Edits to a nanobody against a histidine kinase domain

The starting design is a 113-residue nanobody modelled against helices of a Planctomycetaceae protein annotated as containing a signal transduction histidine kinase dimerisation/phosphoacceptor domain. Nothing here is measured in a laboratory: the structures are predicted, and each effect is judged by computation.

Target sequence: MNHEQDSTPSCAEDRRKQLRQLQHDIKTHLGIITMGLHALEGARNEPETFDEIIKMINTSGAEPLKEIVSEILKIACSD

Starting nanobody: QVQLQESGGGLVQAGGSLRLSCAASGNTDGIYNMGWYRQAPGKEREFVAAIIIGDSTYYADSVKGRFTISRDNAKNTVYLQMNSLKPEDTAVYYCASFAEDYWGQGTQVTVSS

Computed backbone of the complex, before any changes:
């Protein structure tokens, strides 16, 4: 009896496509975090800028990345 | 690899304007988040402006209302419009893309009083 459930080309192709999209999304939001961290280095004495960059890191970087992790867990194909 | 090239710097009198350009070339797929930073002699590099996916923009307090970041995706180019320039804006201006940690070589802006 085979261990593996059906792993059709269509399912494998869909999973690869999803993973490529997730990779692009990860790079996008990780880039926002990296950019924000560089901006914070120069904003030590600019409290409004500092707070604004923290918010960008969280809402445009970290929160979307957490959503991507949840999407990875929803990729459901049997090999 | 992506290459970033700044241009548009120069010498300008206080109160004047300059427009900097950052042209991206090479494999530019996935370059969505770009920023401008500057460094004056003897000082740390500081954040100036950023434009991220969805065209949200962010500015350092010292340049808000005077500088505007924008982009032309058809040309893979990001711009920094600098108005009401002050001597304290004198610096080398760098553009950067952080998905792959790319930096340009910088363009000098000098503002004389």
């Amino acid at each position: 009896m085979n261990h593996e459930q059906d792993s059709t080309p269509s399912c494998a192709e869909d999973r690869r496509k999803q993973l490529r999209q997730l990779q692009h999304d990860i790079k996008t939001h990780l880039g926002i975090i990296t950019m924000g961290l560089h901006a914070l280095e120069g904003a030590r004495n600019e409290p409004e800028t500092f707070d604004e960059i923290i918010k960008m890191i969280n809402t445009s970087g970290a929160e979307p990345l957490k959503e991507i992790v949840s999407e990875i867990l929803k990729i459901a194909c049997s090999d | 690899q992506v290459q970033l090239q700044e241009s548009g710097g120069g010498l300008v009198q206080a109160g004047g304007s300059l427009r900097l350009s950052c042209a991206a070339s090479g494999n530019t797929d996935g370059i969505y988040n770009m920023g401008w930073y500057r460094q004056a002699p003897g000082k740390e590099r500081e954040f100036v402006a950023a434009i991220i996916i969805g065209d949200s923009t962010y500015y350092a307090d010292s340049v808000k209302g005077r500088f505007t970041i924008s982009r032309d995706n058809a040309k893979n180019t990001v711009y920094l419009q600098m108005n009401s320039l002050k001597p304290e804006d004198t610096a080398v201006y760098y553009c950067a893309s952080f998905a792959e940690d790319y930096w340009g070589q910088g363009t000098q802006v000098t503002v004389s009083s």

Residues are numbered sequentially along each chain, not by an antibody scheme. The binder's three loops, CDR1 to CDR3, meet the target between about His24 and Met56. Its framework also takes part: Tyr37 hydrogen-bonds to the backbone of target Met35, Phe47 lies against target Ala39, Thr49 and Ile53, and Lys64 forms a salt bridge with target Glu52. Each round edits the best design so far, called the reference, and is compared with it. All edits are to the binder.

Round 1 makes Phe98Leu and Asp101Asn in CDR3. Phe98 rests on target Gly31, Thr34, Met35 and His38, while Asp101 only grazes that histidine. The variant ranks lower and has no reliable pose. Leucine may cover this patch less well than a flat ring, though the lost charge at 101 could also matter.

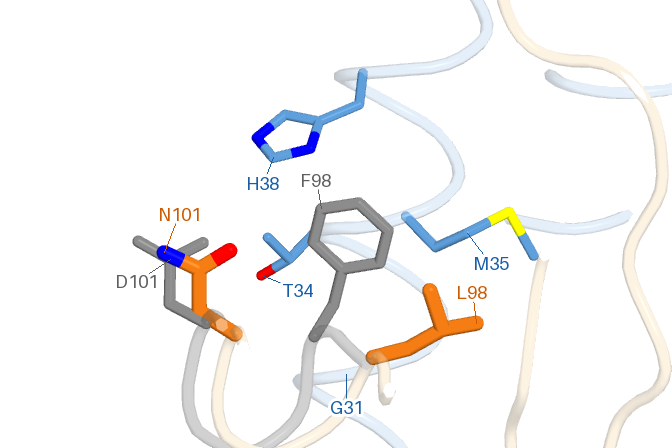
Phe98Leu and Asp101Asn beside target Gly31, Thr34, Met35 and His38, with old side chains gray, new ones orange and target residues blue. Here and below, any dashes link polar atoms that lie close in one sampled model; the text counts only contacts that most of the models share.

Round 2 pairs Asn33Tyr in CDR1 with Phe98Ser. Asn33 hydrogen-bonds to the backbone of target Thr28 and touches target Ile32, and Phe98 sits as before. Computed binding goes down, and the binder cannot be placed with confidence. Either edit could be responsible, since one swaps a compact amide for a bulky ring and the other removes a broad nonpolar surface.

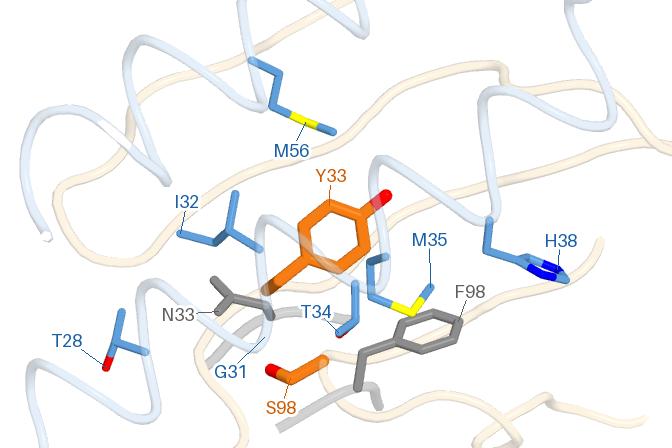
Asn33Tyr and Phe98Ser with target residues including Thr28, Ile32, Met35 and His38.

Round 3 introduces Met34Val in CDR1 and Tyr59Phe in CDR2. Both positions are peripheral, with Met34 brushing target Met35 and Tyr59 brushing target Thr49 and Glu52. This design ranks higher and becomes the reference. The new residues make the same faint contacts, and a salt bridge from binder Glu44 to target Arg44 disappears, so the contacts do not explain the gain.

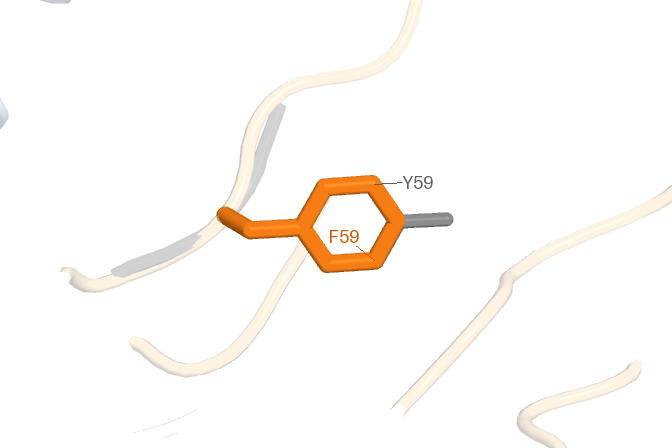
Tyr59Phe, with no target residue near enough to be drawn.

Round 4 combines Asn33Phe with Tyr58Phe in CDR2. Asn33 holds its bond to the target Thr28 backbone, and Tyr58 leans on target Met56. Computed binding drops sharply, leaving no dependable pose. Neither new side chain can hydrogen-bond, and a ring may crowd position 33, but the two effects cannot be separated.

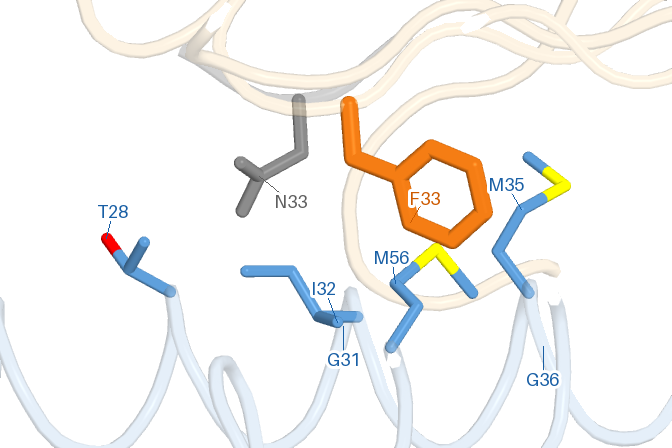
Asn33Phe among target residues including Thr28, Ile32, Met35 and Met56.

Round 5 makes the single CDR1 edit Tyr32Glu, replacing a ring that lies against target His24. Computed binding goes up, and the edit is carried forward. Glu32 hydrogen-bonds to target His24 and Thr28, and the salt bridge to target Arg44 returns. A carboxylate probably suits this polar spot because it can accept hydrogen bonds from both histidine and threonine.

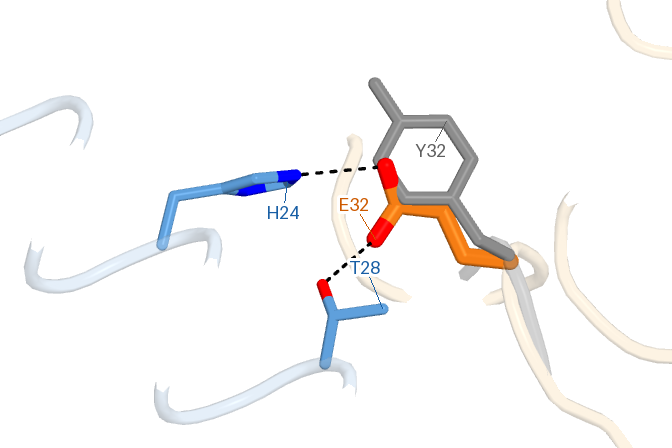
Tyr32Glu next to target His24 and Thr28.

Round 6 tests Gly35Arg, at the end of CDR1, with Phe98Val. Gly35 has only slight contact with target Met35, whereas Phe98 spans target Gly31 to His38. The ranking is about level, so the reference stands. The pose shifts: Arg35 lies on target Met35, Val98 meets target Thr28, Ile32 and Met35, and binder Glu32 and Asn33 lose their hydrogen bonds. New contacts, including a bond from binder Lys64 to target Thr49, appear to offset those losses.

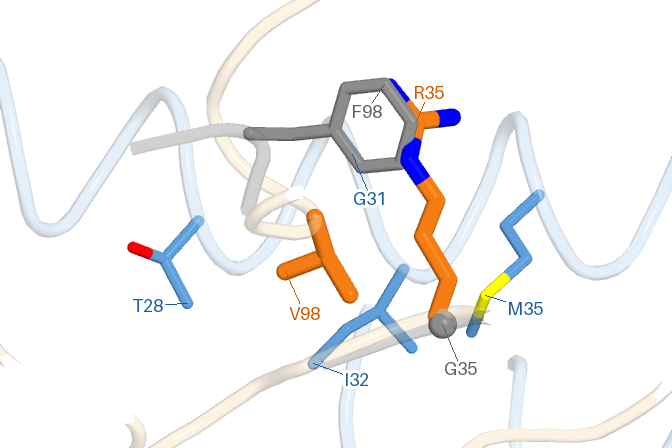
Phe98Val and Gly35Arg near target Thr28, Gly31, Ile32 and Met35, with the old binder laid onto the new pose.

Round 7 makes Val34Leu, where the valine just reaches target Met35. The variant ranks lower. Leu34 has no consistent target contact, and although binder Lys64 gains a bond to target Thr49, binder Phe47 leaves that residue and the bridge to target Arg44 breaks. Position 34 usually points into a nanobody's core, so its shape may act indirectly, through how the binder sits.

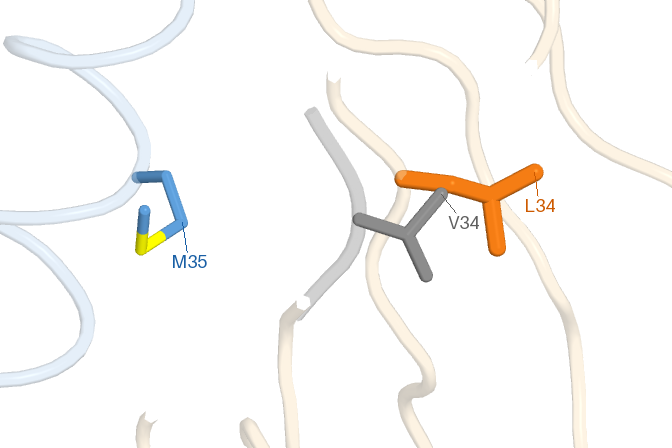
Val34Leu with target Met35.

Round 8 brings together Gly30Ala in CDR1 and Ala99Asn in CDR3. Gly30 has no lasting contact with the target, and Ala99 touches target Lys27. The pair ranks higher, and both edits enter the reference. Ala30 still stays clear of the target, while Asn99 only skims target Lys27, Thr28 and Gly31. Replacing glycine may steady the loop, but the contacts offer no clear explanation.

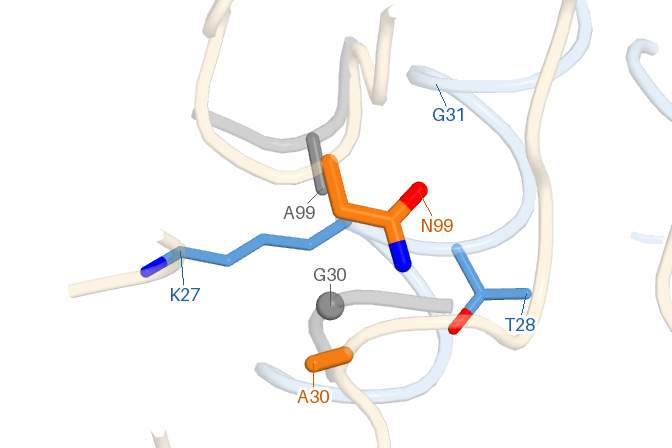
Ala99Asn and Gly30Ala with target Lys27, Thr28 and Gly31.

Round 9 applies Phe59Tyr, a reversion, and Phe98Asp. Phe59 grazes target Thr49, and Phe98 covers its usual patch around target Met35. Computed binding falls steeply. Tyr59 remains marginal, Asp98 keeps only a faint contact with target Gly31, and binder Glu100 loses its salt bridge to target Lys27. The likelier cause is the short, charged aspartate, which is poorly suited to a largely nonpolar surface, although it is not tested alone.

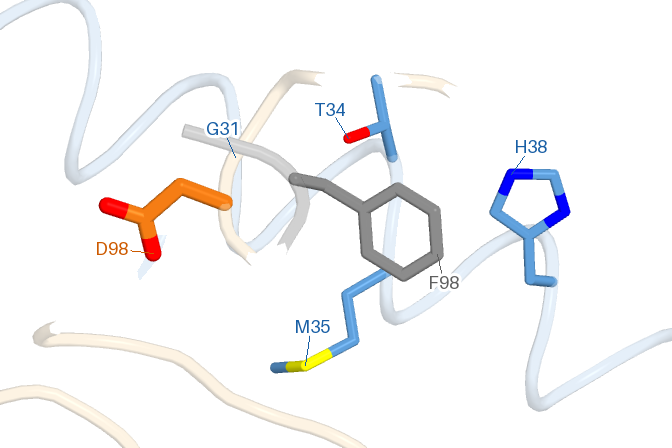
Phe98Asp beside target Gly31, Thr34, Met35 and His38.

Round 10 makes Asp29Asn and Gly35Phe. Asp29, in CDR1, touches and hydrogen-bonds to target His24, while Gly35 barely reaches target Met35. The design ranks far lower. Asn29 keeps the contact but not the bond. Phe35 settles on target Met35 and Met56, while binder Phe98 loses target Met35 and binder Asp61 loses its bonds to target Thr49. The added ring may compete with Phe98, and the missing bond to the histidine may add to the cost.

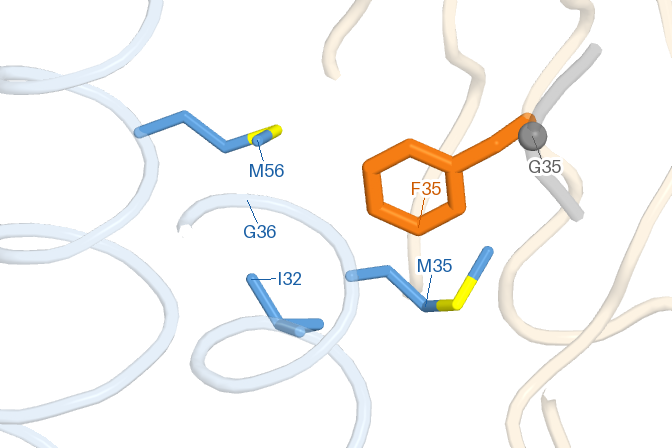
Gly35Phe among target Ile32, Met35, Gly36 and Met56.

Round 11 combines Tyr58Gly and Phe98Tyr, altering the rings that rest on target Met56 and on the target Met35 patch, respectively. Computed binding goes down by a wide margin, and no trustworthy pose emerges. Glycine removes the side chain at one site while tyrosine adds a hydroxyl at the other, so both contacts may suffer.

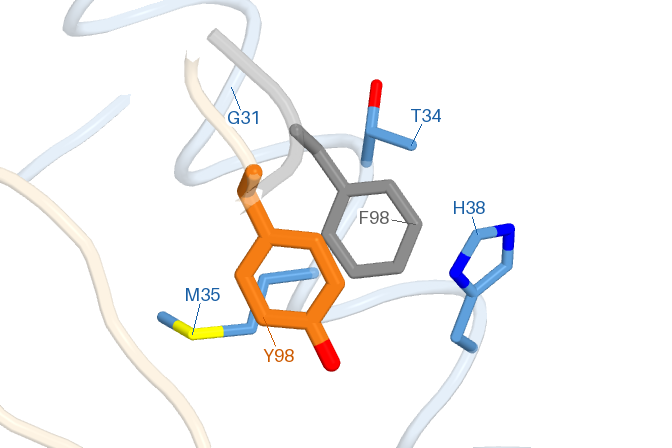
Phe98Tyr with target Gly31, Thr34, Met35 and His38.

Round 12 places Ile53Leu and Tyr58Glu in CDR2. Binder Ile53 contacts target Thr28, and Tyr58 contacts target Met56. This variant ranks much lower, with its placement uncertain. Glutamate would put a negative charge near the methionine and target Glu52, a plausible penalty, though the leucine's share is unknown.

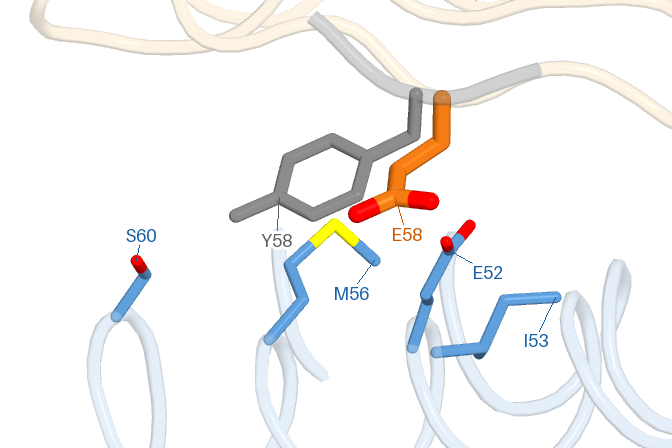
Tyr58Glu near target Glu52, Ile53, Met56 and Ser60.

Round 13 makes Glu32Trp and Asn33Tyr. Glu32 bonds to target His24 and Thr28, and Asn33 bonds to the backbone of that threonine. A large fall in computed binding follows, without a credible pose. Two bulky aromatics probably cannot reproduce the hydrogen bonds of the smaller polar pair.

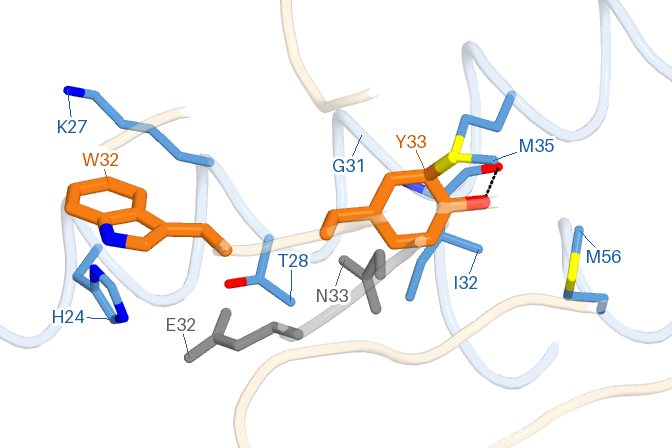
Asn33Tyr and Glu32Trp with target residues including His24, Thr28 and Ile32.

Round 14 tests Tyr58Ile alone, changing the side chain that lies on target Met56. It ranks far below the reference. Ile58 contacts target Glu52 and Ile53 instead, binder Phe47 loses target Ile53, and binder Asp61 loses its bond to the target Thr49 backbone. Nonpolar character alone is evidently insufficient here, and the reach and flat shape of tyrosine seem to matter.

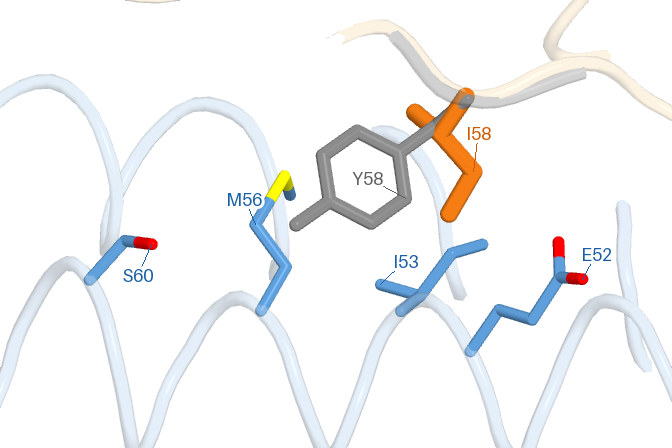
Tyr58Ile beside target Glu52, Ile53, Met56 and Ser60.

Round 15 pairs Ile52Val in CDR2 with Asp101Glu. Binder Ile52 touches target Ile32 and Met56, while Asp101 has no steady partner in this reference. Computed binding rises, and both edits are kept. Val52 retains only target Ile32, and Glu101 grazes target His38. Binder Tyr58 now also lies against target Glu52 and Lys55 and hydrogen-bonds to target Ser60, although binder Asp61 gives up bonds to target Thr49. The smaller valine may make room for the tyrosine, but neither edit is isolated.

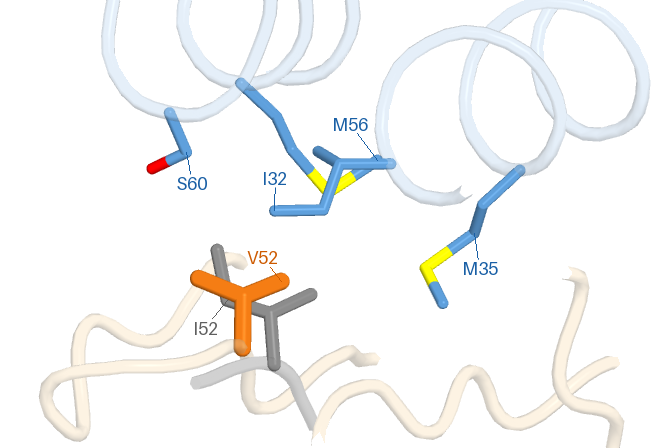
Ile52Val with target Ile32, Met35, Met56 and Ser60.

Round 16 makes Phe98Tyr on its own, where phenylalanine contacts target Gly31, Thr34, Met35 and His38. The result ranks lower. Tyr98 keeps target Gly31 and Met35 but not the other two, and binder Tyr37 also loses target His38. The hydroxyl, which gains no hydrogen bond to the target, presumably forces the ring into a poorer position.

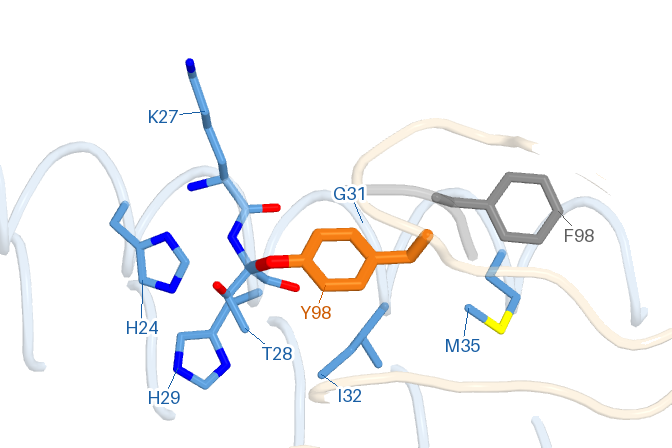
Phe98Tyr among target residues including Lys27, Thr28, Gly31 and Met35.

Round 17 combines Asn33Tyr and Tyr58Ile. Asn33 engages target Thr28 and Ile32, and Tyr58 lies along target Glu52, Lys55 and Met56 while bonding to target Ser60. Computed binding goes down heavily, and the pose is unresolved. Isoleucine cannot make that bond and was costly alone in round 14, so it may account for much of the loss.

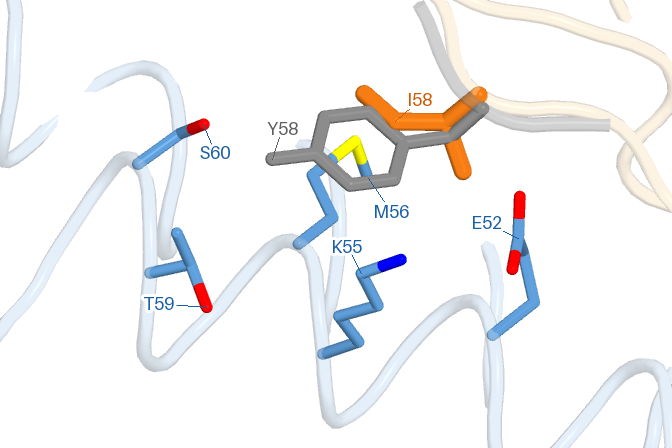
Tyr58Ile near target Glu52, Lys55, Met56, Thr59 and Ser60, with the variant laid onto the earlier design's pose.

The best design overall is the reference from round 15, which ranks far higher than the start and has a confidently predicted interface. It carries Gly30Ala, Tyr32Glu, Met34Val, Ile52Val, Tyr59Phe, Ala99Asn and Asp101Glu.

Final nanobody: QVQLQESGGGLVQAGGSLRLSCAASGNTDAIENVGWYRQAPGKEREFVAAIVIGDSTYFADSVKGRFTISRDNAKNTVYLQMNSLKPEDTAVYYCASFNEEYWGQGTQVTVSS

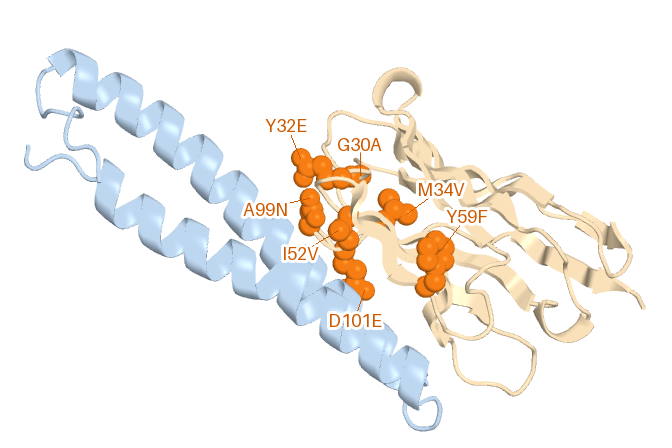
The final complex, with the target pale blue, the binder pale orange and side chains that differ from the start as orange spheres.

For this target, the predictions favor two aromatic anchors on the binder: phenylalanine at 98 over target Gly31, Thr34, Met35 and His38, and tyrosine at 58 along target Glu52 to Ser60. Near target His24 and Thr28 they favor compact hydrogen-bonding side chains, most clearly binder Glu32, with Asp29 and Asn33 supported only by paired edits. Valine is preferred to leucine at binder position 34, and valine at 52 appears to suit target Ile32. The best design also retains binder Tyr37 and Phe47 around target Ala39, and salt bridges from binder Glu100 to target Lys27 and from binder Lys64 to target Glu52, though none of these residues is edited.

The predictions argue against replacing either anchor, since even tyrosine at 98 ranks lower and valine there only breaks even alongside Gly35Arg in a shifted pose. They also disfavor designs with aromatic rings at binder positions 33 or 35, with the caution that each was tried only together with another edit.